Recognition of the Dialister protein BCB69_01265 by a helical minibinder

The target was BCB69_01265, a UPF0102 family protein from Dialister. Its binding site combined one face of a helix near the N-terminus, rich in leucine and aromatic residues, with neighbouring strands and a loop near the C-terminus.

Target sequence: MNKFYLGRLGELLTIQYLKAKGYKLLIHSYKRAHGEIDLIMQDKDVLVFIEVKTRSSKYFGEPIESVTMHKIQKIRFTAKQFLIEKDIHNKEVRFDVVEVKLYQGKNAKFRHIRNAF

Starting binder, 92 residues: MSKEDRELLARLFRFLRGEEGLEFLLKLKDEEKKRLVDLLKEKMKSPNASDEDRVMLKYLMKFLVQTMKGVSPEEKEKREKEIDEVFKKAMQ

Here is the predicted structure of the unmutated complex.
């Protein structure tokens, strides 16, 4: 399977997972010159920037890489660009990671790490 | 496969490659989602599909079913069971 397809599927599944928990989707795949944010969602009054990490059962034996400091800085910078572009002020923000594991014979498993960075 | 079927499927895979926006999926009618599910079942049955491809296709089909707006929860469950049966047979 193309790993790029797997990532996009994980993003779709995360949207449905978080919508079922009351989140609202604002933007999928917010790209700018210096970074990309996979999902921008709303959790009540909190604006949530989400990095999605997706694994299939073929790769479960490999460690899931932590989000690097370099990537964290890019995500934070890109989130600031979003706030400026949308003229958003006085808004609580949060940066989350969602880990998605896809199985052959089971439902997907989600690990939602709130305030991951 | 009709021209319409080819275009619908091609757009779905363009989305998976990052070449099509999520708005495409949000605007799909239930009939188009049902048609995509049928087309993806045929891809899953193909002897050229890998087991990993079949896992991806299963989750993608279930996503399409769960996002149908004019279909009862009971009908969604039935359709998901049908997807699971096609998956089990293809994985044999």
């Amino acid at each position: 399977m193309n790993k790029f397809y797997l990532g996009r599927l994980g993003e779709l599944l995360t949207i449905q997972y978080l919508k079922a928990k009351g989140y609202k989707l604002l933007i999928h795949s917010y790209k700018r010159a210096h970074g990309e944010i996979d999902l921008i969602m709303q959790d009540k009054d909190v604006l949530v920037f989400i990095e999605v990490k997706t694994r299939s059962s073929k790769y479960f034996g490999e460690p899931i890489e932590s989000v690097t400091m370099h990537k964290i800085q890019k995500i934070r910078f890109t989130a600031k660009q979003f706030l400026i572009e949308k003229d958003i002020h006085n808004k609580e923000v949060r940066f989350d990671v969602v880990e998605v594991k896809l199985y052959q014979g089971k439902n997907a498993k989600f690990r939602h790490i709130r305030n991951a960075f | 496969m009709s021209k319409e079927d080819r275009e619908l499927l091609a757009r779905l895979f363009r989305f998976l490659r990052g070449e099509e926006g999520l708005e495409f999926l949000l605007k799909l009618k239930d009939e188009e989602k049902k048609r995509l599910v049928d087309l993806l079942k045929e891809k899953m049955k193909s002897p050229n599909a890998s087991d990993e491809d079949r896992v991806m296709l299963k989750y993608l089909m279930k996503f399409l079913v769960q996002t149908m707006k004019g279909v009862s929860p009971e009908e969604k469950e039935k359709r998901e069971k049908e997807i699971d049966e096609v998956f089990k047979k293809a994985m044999q």

All structures and binding outcomes described here were computed, and none was measured in the laboratory.

In the starting model, binder helices 1 and 2 met target Y5, R8, L12 and H28. Binder helix 4 lay between the target helix and the stretch from L102 to A108, while helix 5 reached target Q104. Each trial mutated the best design so far, called the template.

The first trial, D84R in binder helix 5, raised predicted affinity greatly. Neither side chain made a lasting contact with the target, although binder K62 gained a hydrogen bond to target N107. The charge reversal may have acted indirectly, perhaps by freeing that lysine, but the contacts did not establish a cause. R84 entered the template.

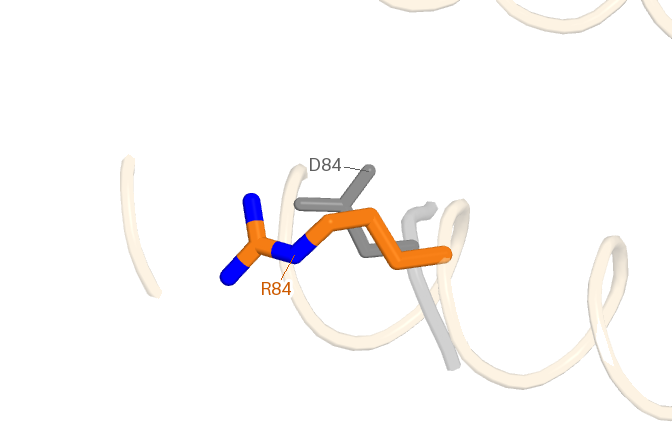
D84R, with the old side chain gray and the new one orange; target residues, blue in other close-ups, are too distant to appear. Throughout, dashed lines are the polar contacts of just the one model drawn; the text goes by what most predictions agree on, which may be fewer bonds.

With Q66R in helix 4, the binder was predicted to bind far worse. The glutamine had formed a hydrogen bond to target Q16, whereas arginine only grazed target N107. The longer, charged side chain apparently found no useful partner in exchange, and Q66 was retained.

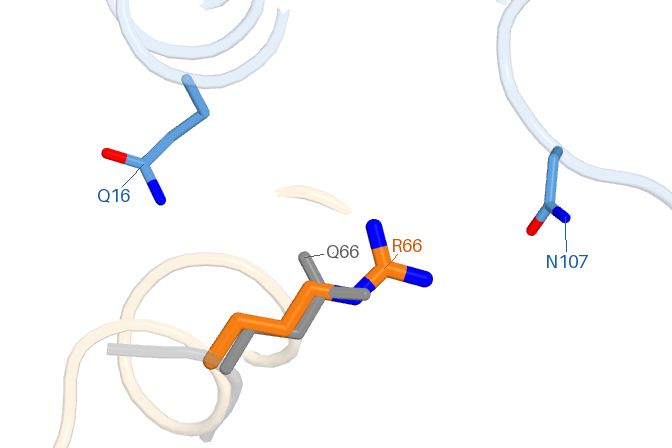
Binder mutation Q66R with target Q16 and N107.

M56F, also in helix 4, outperformed the template in silico. Methionine had rested against target M1, Y5 and L9, and phenylalanine kept these contacts while adding L6. A broad, rigid ring probably covered this hydrophobic end of the target helix more fully than a flexible chain. F56 was carried forward.

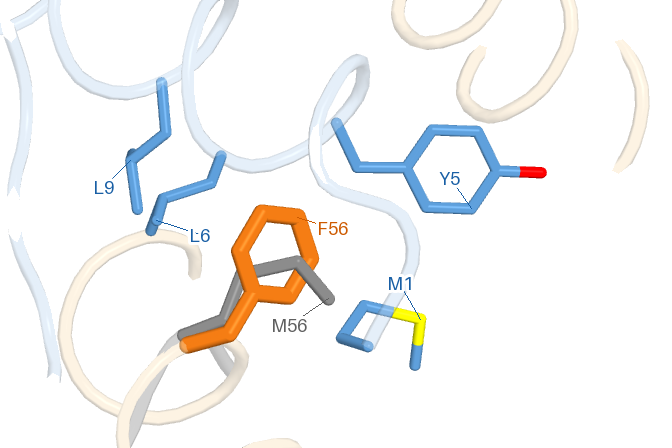
Binder mutation M56F with target M1, Y5, L6 and L9.

The next trial introduced F15S/L16I in helix 1, and predicted affinity fell sharply. Binder F15 had lain against target L12 and H28, but serine offered only a backbone hydrogen bond to R8. Isoleucine preserved the leucine's contact with target Y5, although binder F13 lost its own. Removal of the ring was a plausible cause, but the mutations were not tested separately. Both were discarded.

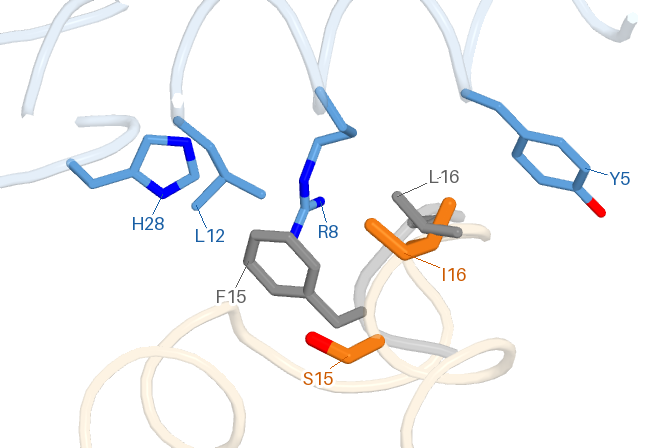
Binder mutations F15S/L16I with target Y5, R8, L12 and H28.

F56D underperformed by a wide margin in silico. Aspartate still touched target M1 and L9 but no longer reached Y5 or L6. It covered less of the patch and placed a charge among nonpolar groups, where shedding water is costly. The order of phenylalanine, then methionine, then aspartate suggested a preference for hydrophobic bulk, and F56 stayed.

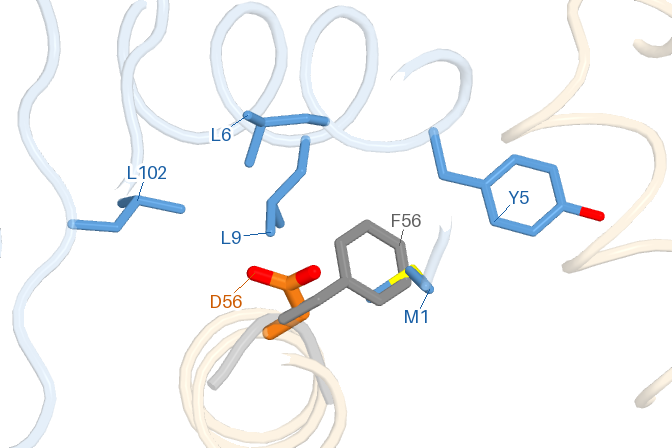
Binder mutation F56D with target M1, Y5, L6, L9 and L102.

G18I, in the loop after helix 1, was predicted to bind much worse and was not adopted. Glycine had scarcely met target F4 and R8, while isoleucine settled against both, so the contacts alone did not explain the decline. Glycine permits backbone angles that are unfavorable for other residues, and the loop may have needed that freedom.

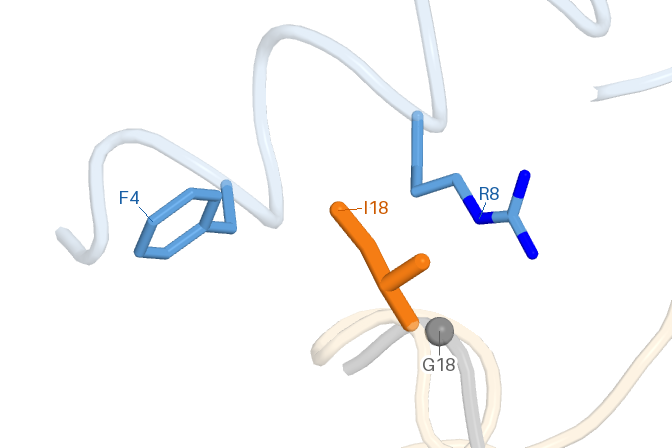
Binder mutation G18I with target F4 and R8.

The binder mutations L25A/K58Q lowered predicted affinity steeply. In helix 2, alanine lost the leucine's hydrophobic contact with target L12. In helix 4, glutamine gave up the lysine's hydrogen bonds to the backbone of target Y103 and Q104 and merely brushed G105. Either loss could have mattered, and the template stood.

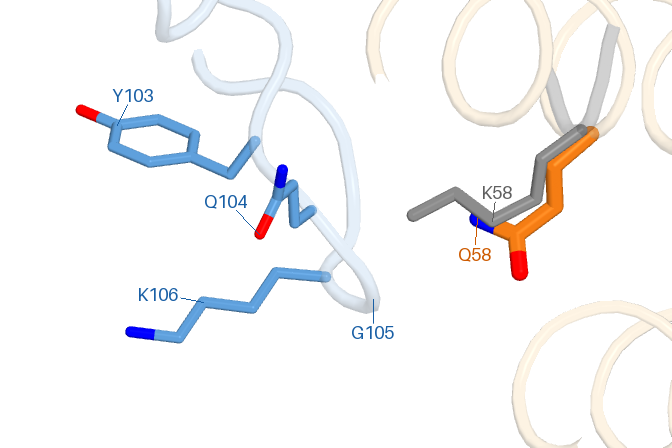
Binder mutation K58Q with target Y103, Q104, G105 and K106.

L22M in helix 2 left predicted affinity essentially unchanged. Leucine had touched target H28, and methionine extended to target L12 and L25 as well. The wider reach may have been offset by the cost of ordering a more flexible side chain. The template kept L22.

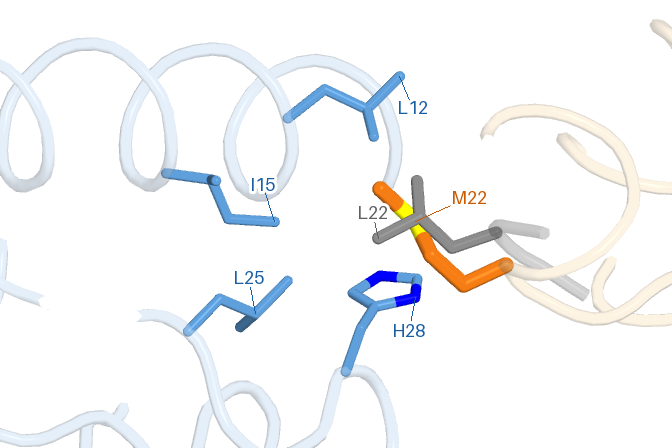
Binder mutation L22M with target L12, I15, L25 and H28.

The binder carrying K58F/Y59H in helix 4 was predicted to bind better. F58 exchanged the lysine's hydrogen bonds for packing against target G105 and K106. H59 kept the tyrosine's contacts with target L102 and A108 and its hydrogen bond to the Y103 backbone, but lost the L9 contact and the bonds to the K106 and A108 backbone. Nearby, binder V55 reached target L102 and binder F87 reached G105, while the bond from binder Q66 to target Q16 disappeared. A closer fit around the target loop may have outweighed the lost hydrogen bonds, though neither mutation could be credited alone. Both joined the template.

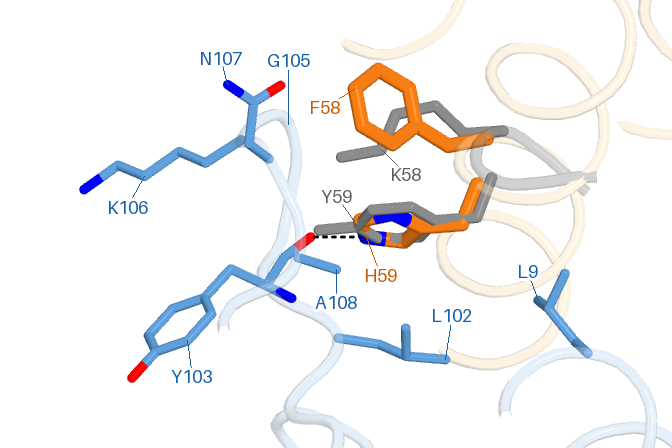
Binder mutations K58F/Y59H with target L9, L102, Y103 and G105 to A108.

G18L underperformed this template in silico and was dropped. Where glycine had only skimmed the target, leucine made a backbone hydrogen bond to R8, but binder F15 came away from target L12 and H28. Together with G18I, this suggested that the binder loop accommodated bulky side chains poorly.

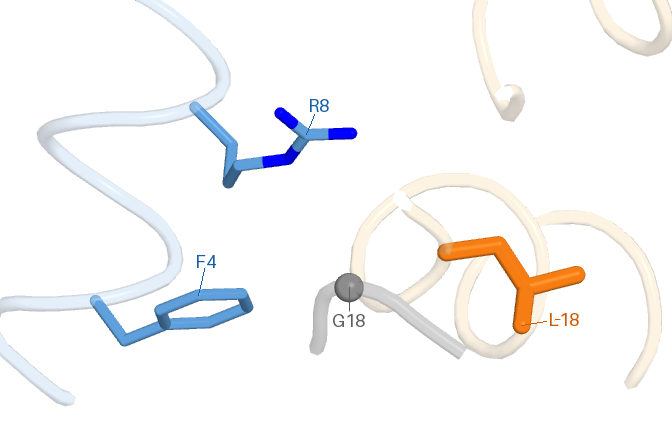
Binder mutation G18L with target F4 and R8.

With H59Y/Q66R, predicted affinity fell. The restored tyrosine touched more of the target than histidine had, including L9 and L13, and arginine formed a hydrogen bond to N107 where glutamine had lacked a stable partner. However, binder V55 lost target L102 and binder F58 lost K106. Because Q66R alone had been unfavorable earlier, the decline could not be pinned on tyrosine. Neither mutation was kept.

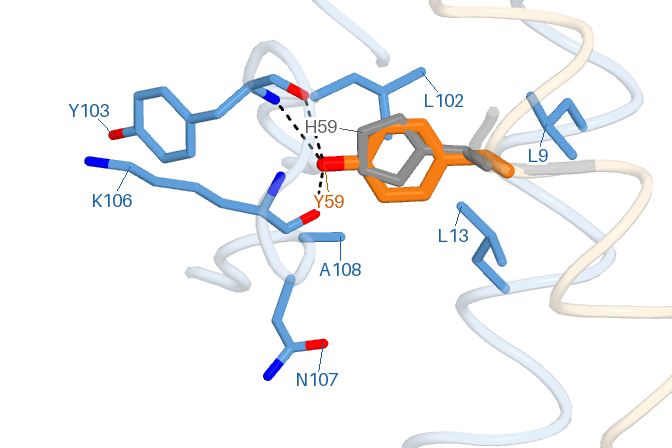
Binder mutation H59Y with target L9, L13, L102, Y103 and K106 to A108.

F15I/H59F was predicted to bind far worse. Isoleucine retained the backbone hydrogen bond to target R8 but, like serine before it, missed L12 and H28. F59 spread along the target loop, yet its ring had no donor to replace the histidine's bond to the Y103 backbone. Binder V55, F56 and F58 also lost contacts. Both mutations may have contributed, and both were rejected.

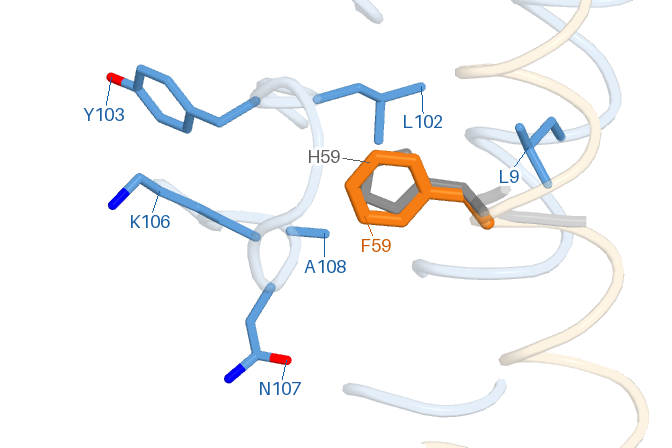
Binder mutation H59F with target L9, L102, Y103 and K106 to A108.

L16E in helix 1 caused a large drop in predicted affinity. Glutamate still met target Y5, but binder F13 parted from that residue and binder F15 left L12 and H28. A charge in this nonpolar cluster seemed to shift the whole helix, and new contacts from binder L22 and L26 to target L12 did not compensate. L16 remained.

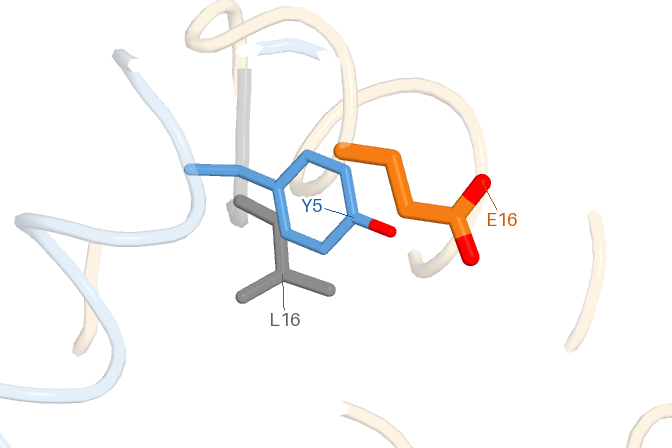
Binder mutation L16E with target Y5, the old binder superimposed on the new pose.

F63Y in helix 4 performed about as well as the template in silico. Both rings lay against target L12, L13 and Q16, so the added hydroxyl appeared to be tolerated without being useful. F63 was retained.

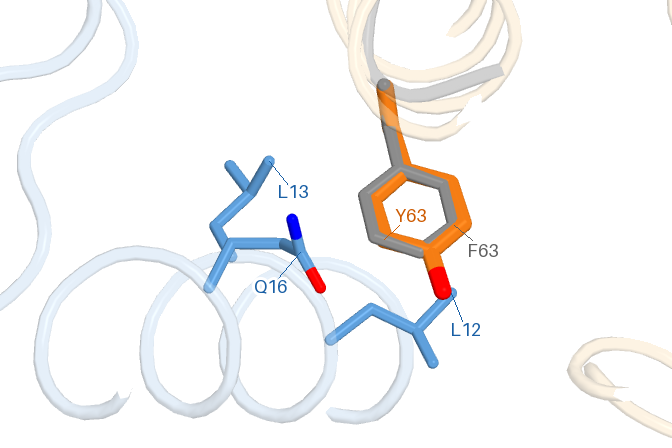
Binder mutation F63Y with target L12, L13 and Q16.

K62Y, one residue away, made no appreciable difference to predicted affinity. The lysine's hydrogen bond to target N107 gave way to a glancing contact. This suggested that the bond contributed little, and weakened it as an explanation for the effect of D84R. The template kept K62.

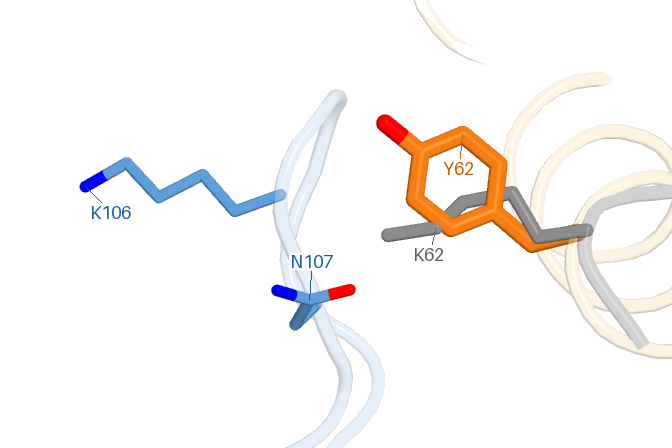
Binder mutation K62Y with target K106 and N107.

F58W/L60V in helix 4 was predicted to bind worse and was set aside. Tryptophan met target G105 and K106 as phenylalanine had, and valine met L9 as leucine had. Binder V55 lost target L102, while binder M91 gained Q104. The larger ring may have crowded the loop, or the shorter, less helix-friendly valine may have fitted poorly; the trial could not distinguish these.

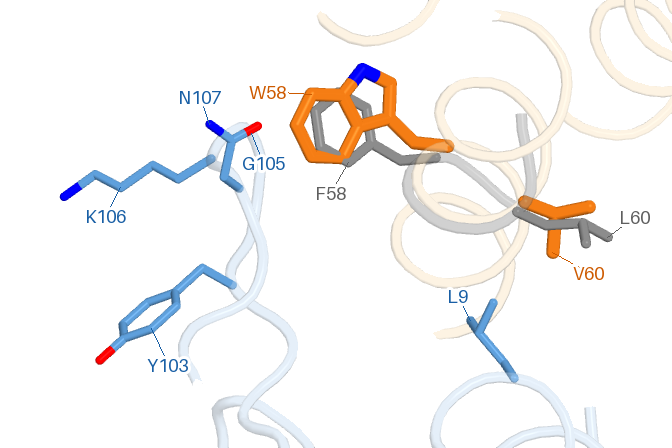
Binder mutations F58W/L60V with target L9, Y103 and G105 to N107.

The best design overall carried M56F/K58F/Y59H/D84R. It was predicted to bind far better than the starting binder, with a confidently modelled interface.

Final binder: MSKEDRELLARLFRFLRGEEGLEFLLKLKDEEKKRLVDLLKEKMKSPNASDEDRVFLFHLMKFLVQTMKGVSPEEKEKREKEIREVFKKAMQ

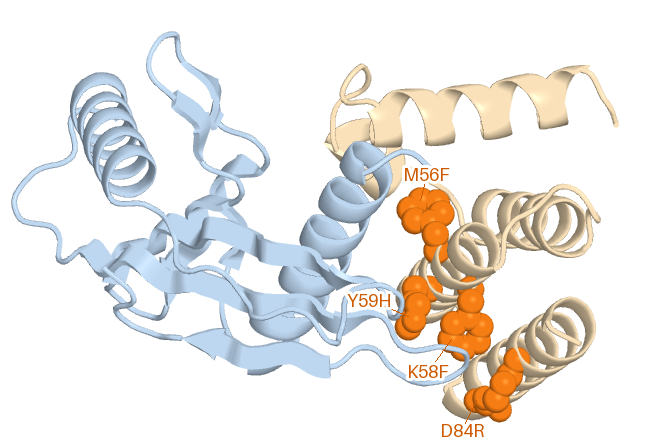
The final complex, with the target pale blue, the binder pale orange and the side chains that differ from the start as orange spheres.

The predictions favored hydrophobic coverage of the target helix: binder F56 over target M1, Y5, L6 and L9, a nonpolar residue at binder position 16 beside Y5, and F15 against L12 and H28, supported by binder L25 and either phenylalanine or tyrosine at 63. At the target loop they favored binder F58 paired with H59, combining an aromatic face with a hydrogen bond to the Y103 backbone. The evidence for binder positions 15, 25, 58 and 59 came only from paired mutations. Arginine at 84 and glycine at 18 were preferred despite little or no target contact, while 22 and 62 tolerated the substitutions tried. The predictions argued against acidic residues at 16 or 56, bulk at 18 and arginine at 66, and additional contacts alone were no assurance of higher predicted affinity.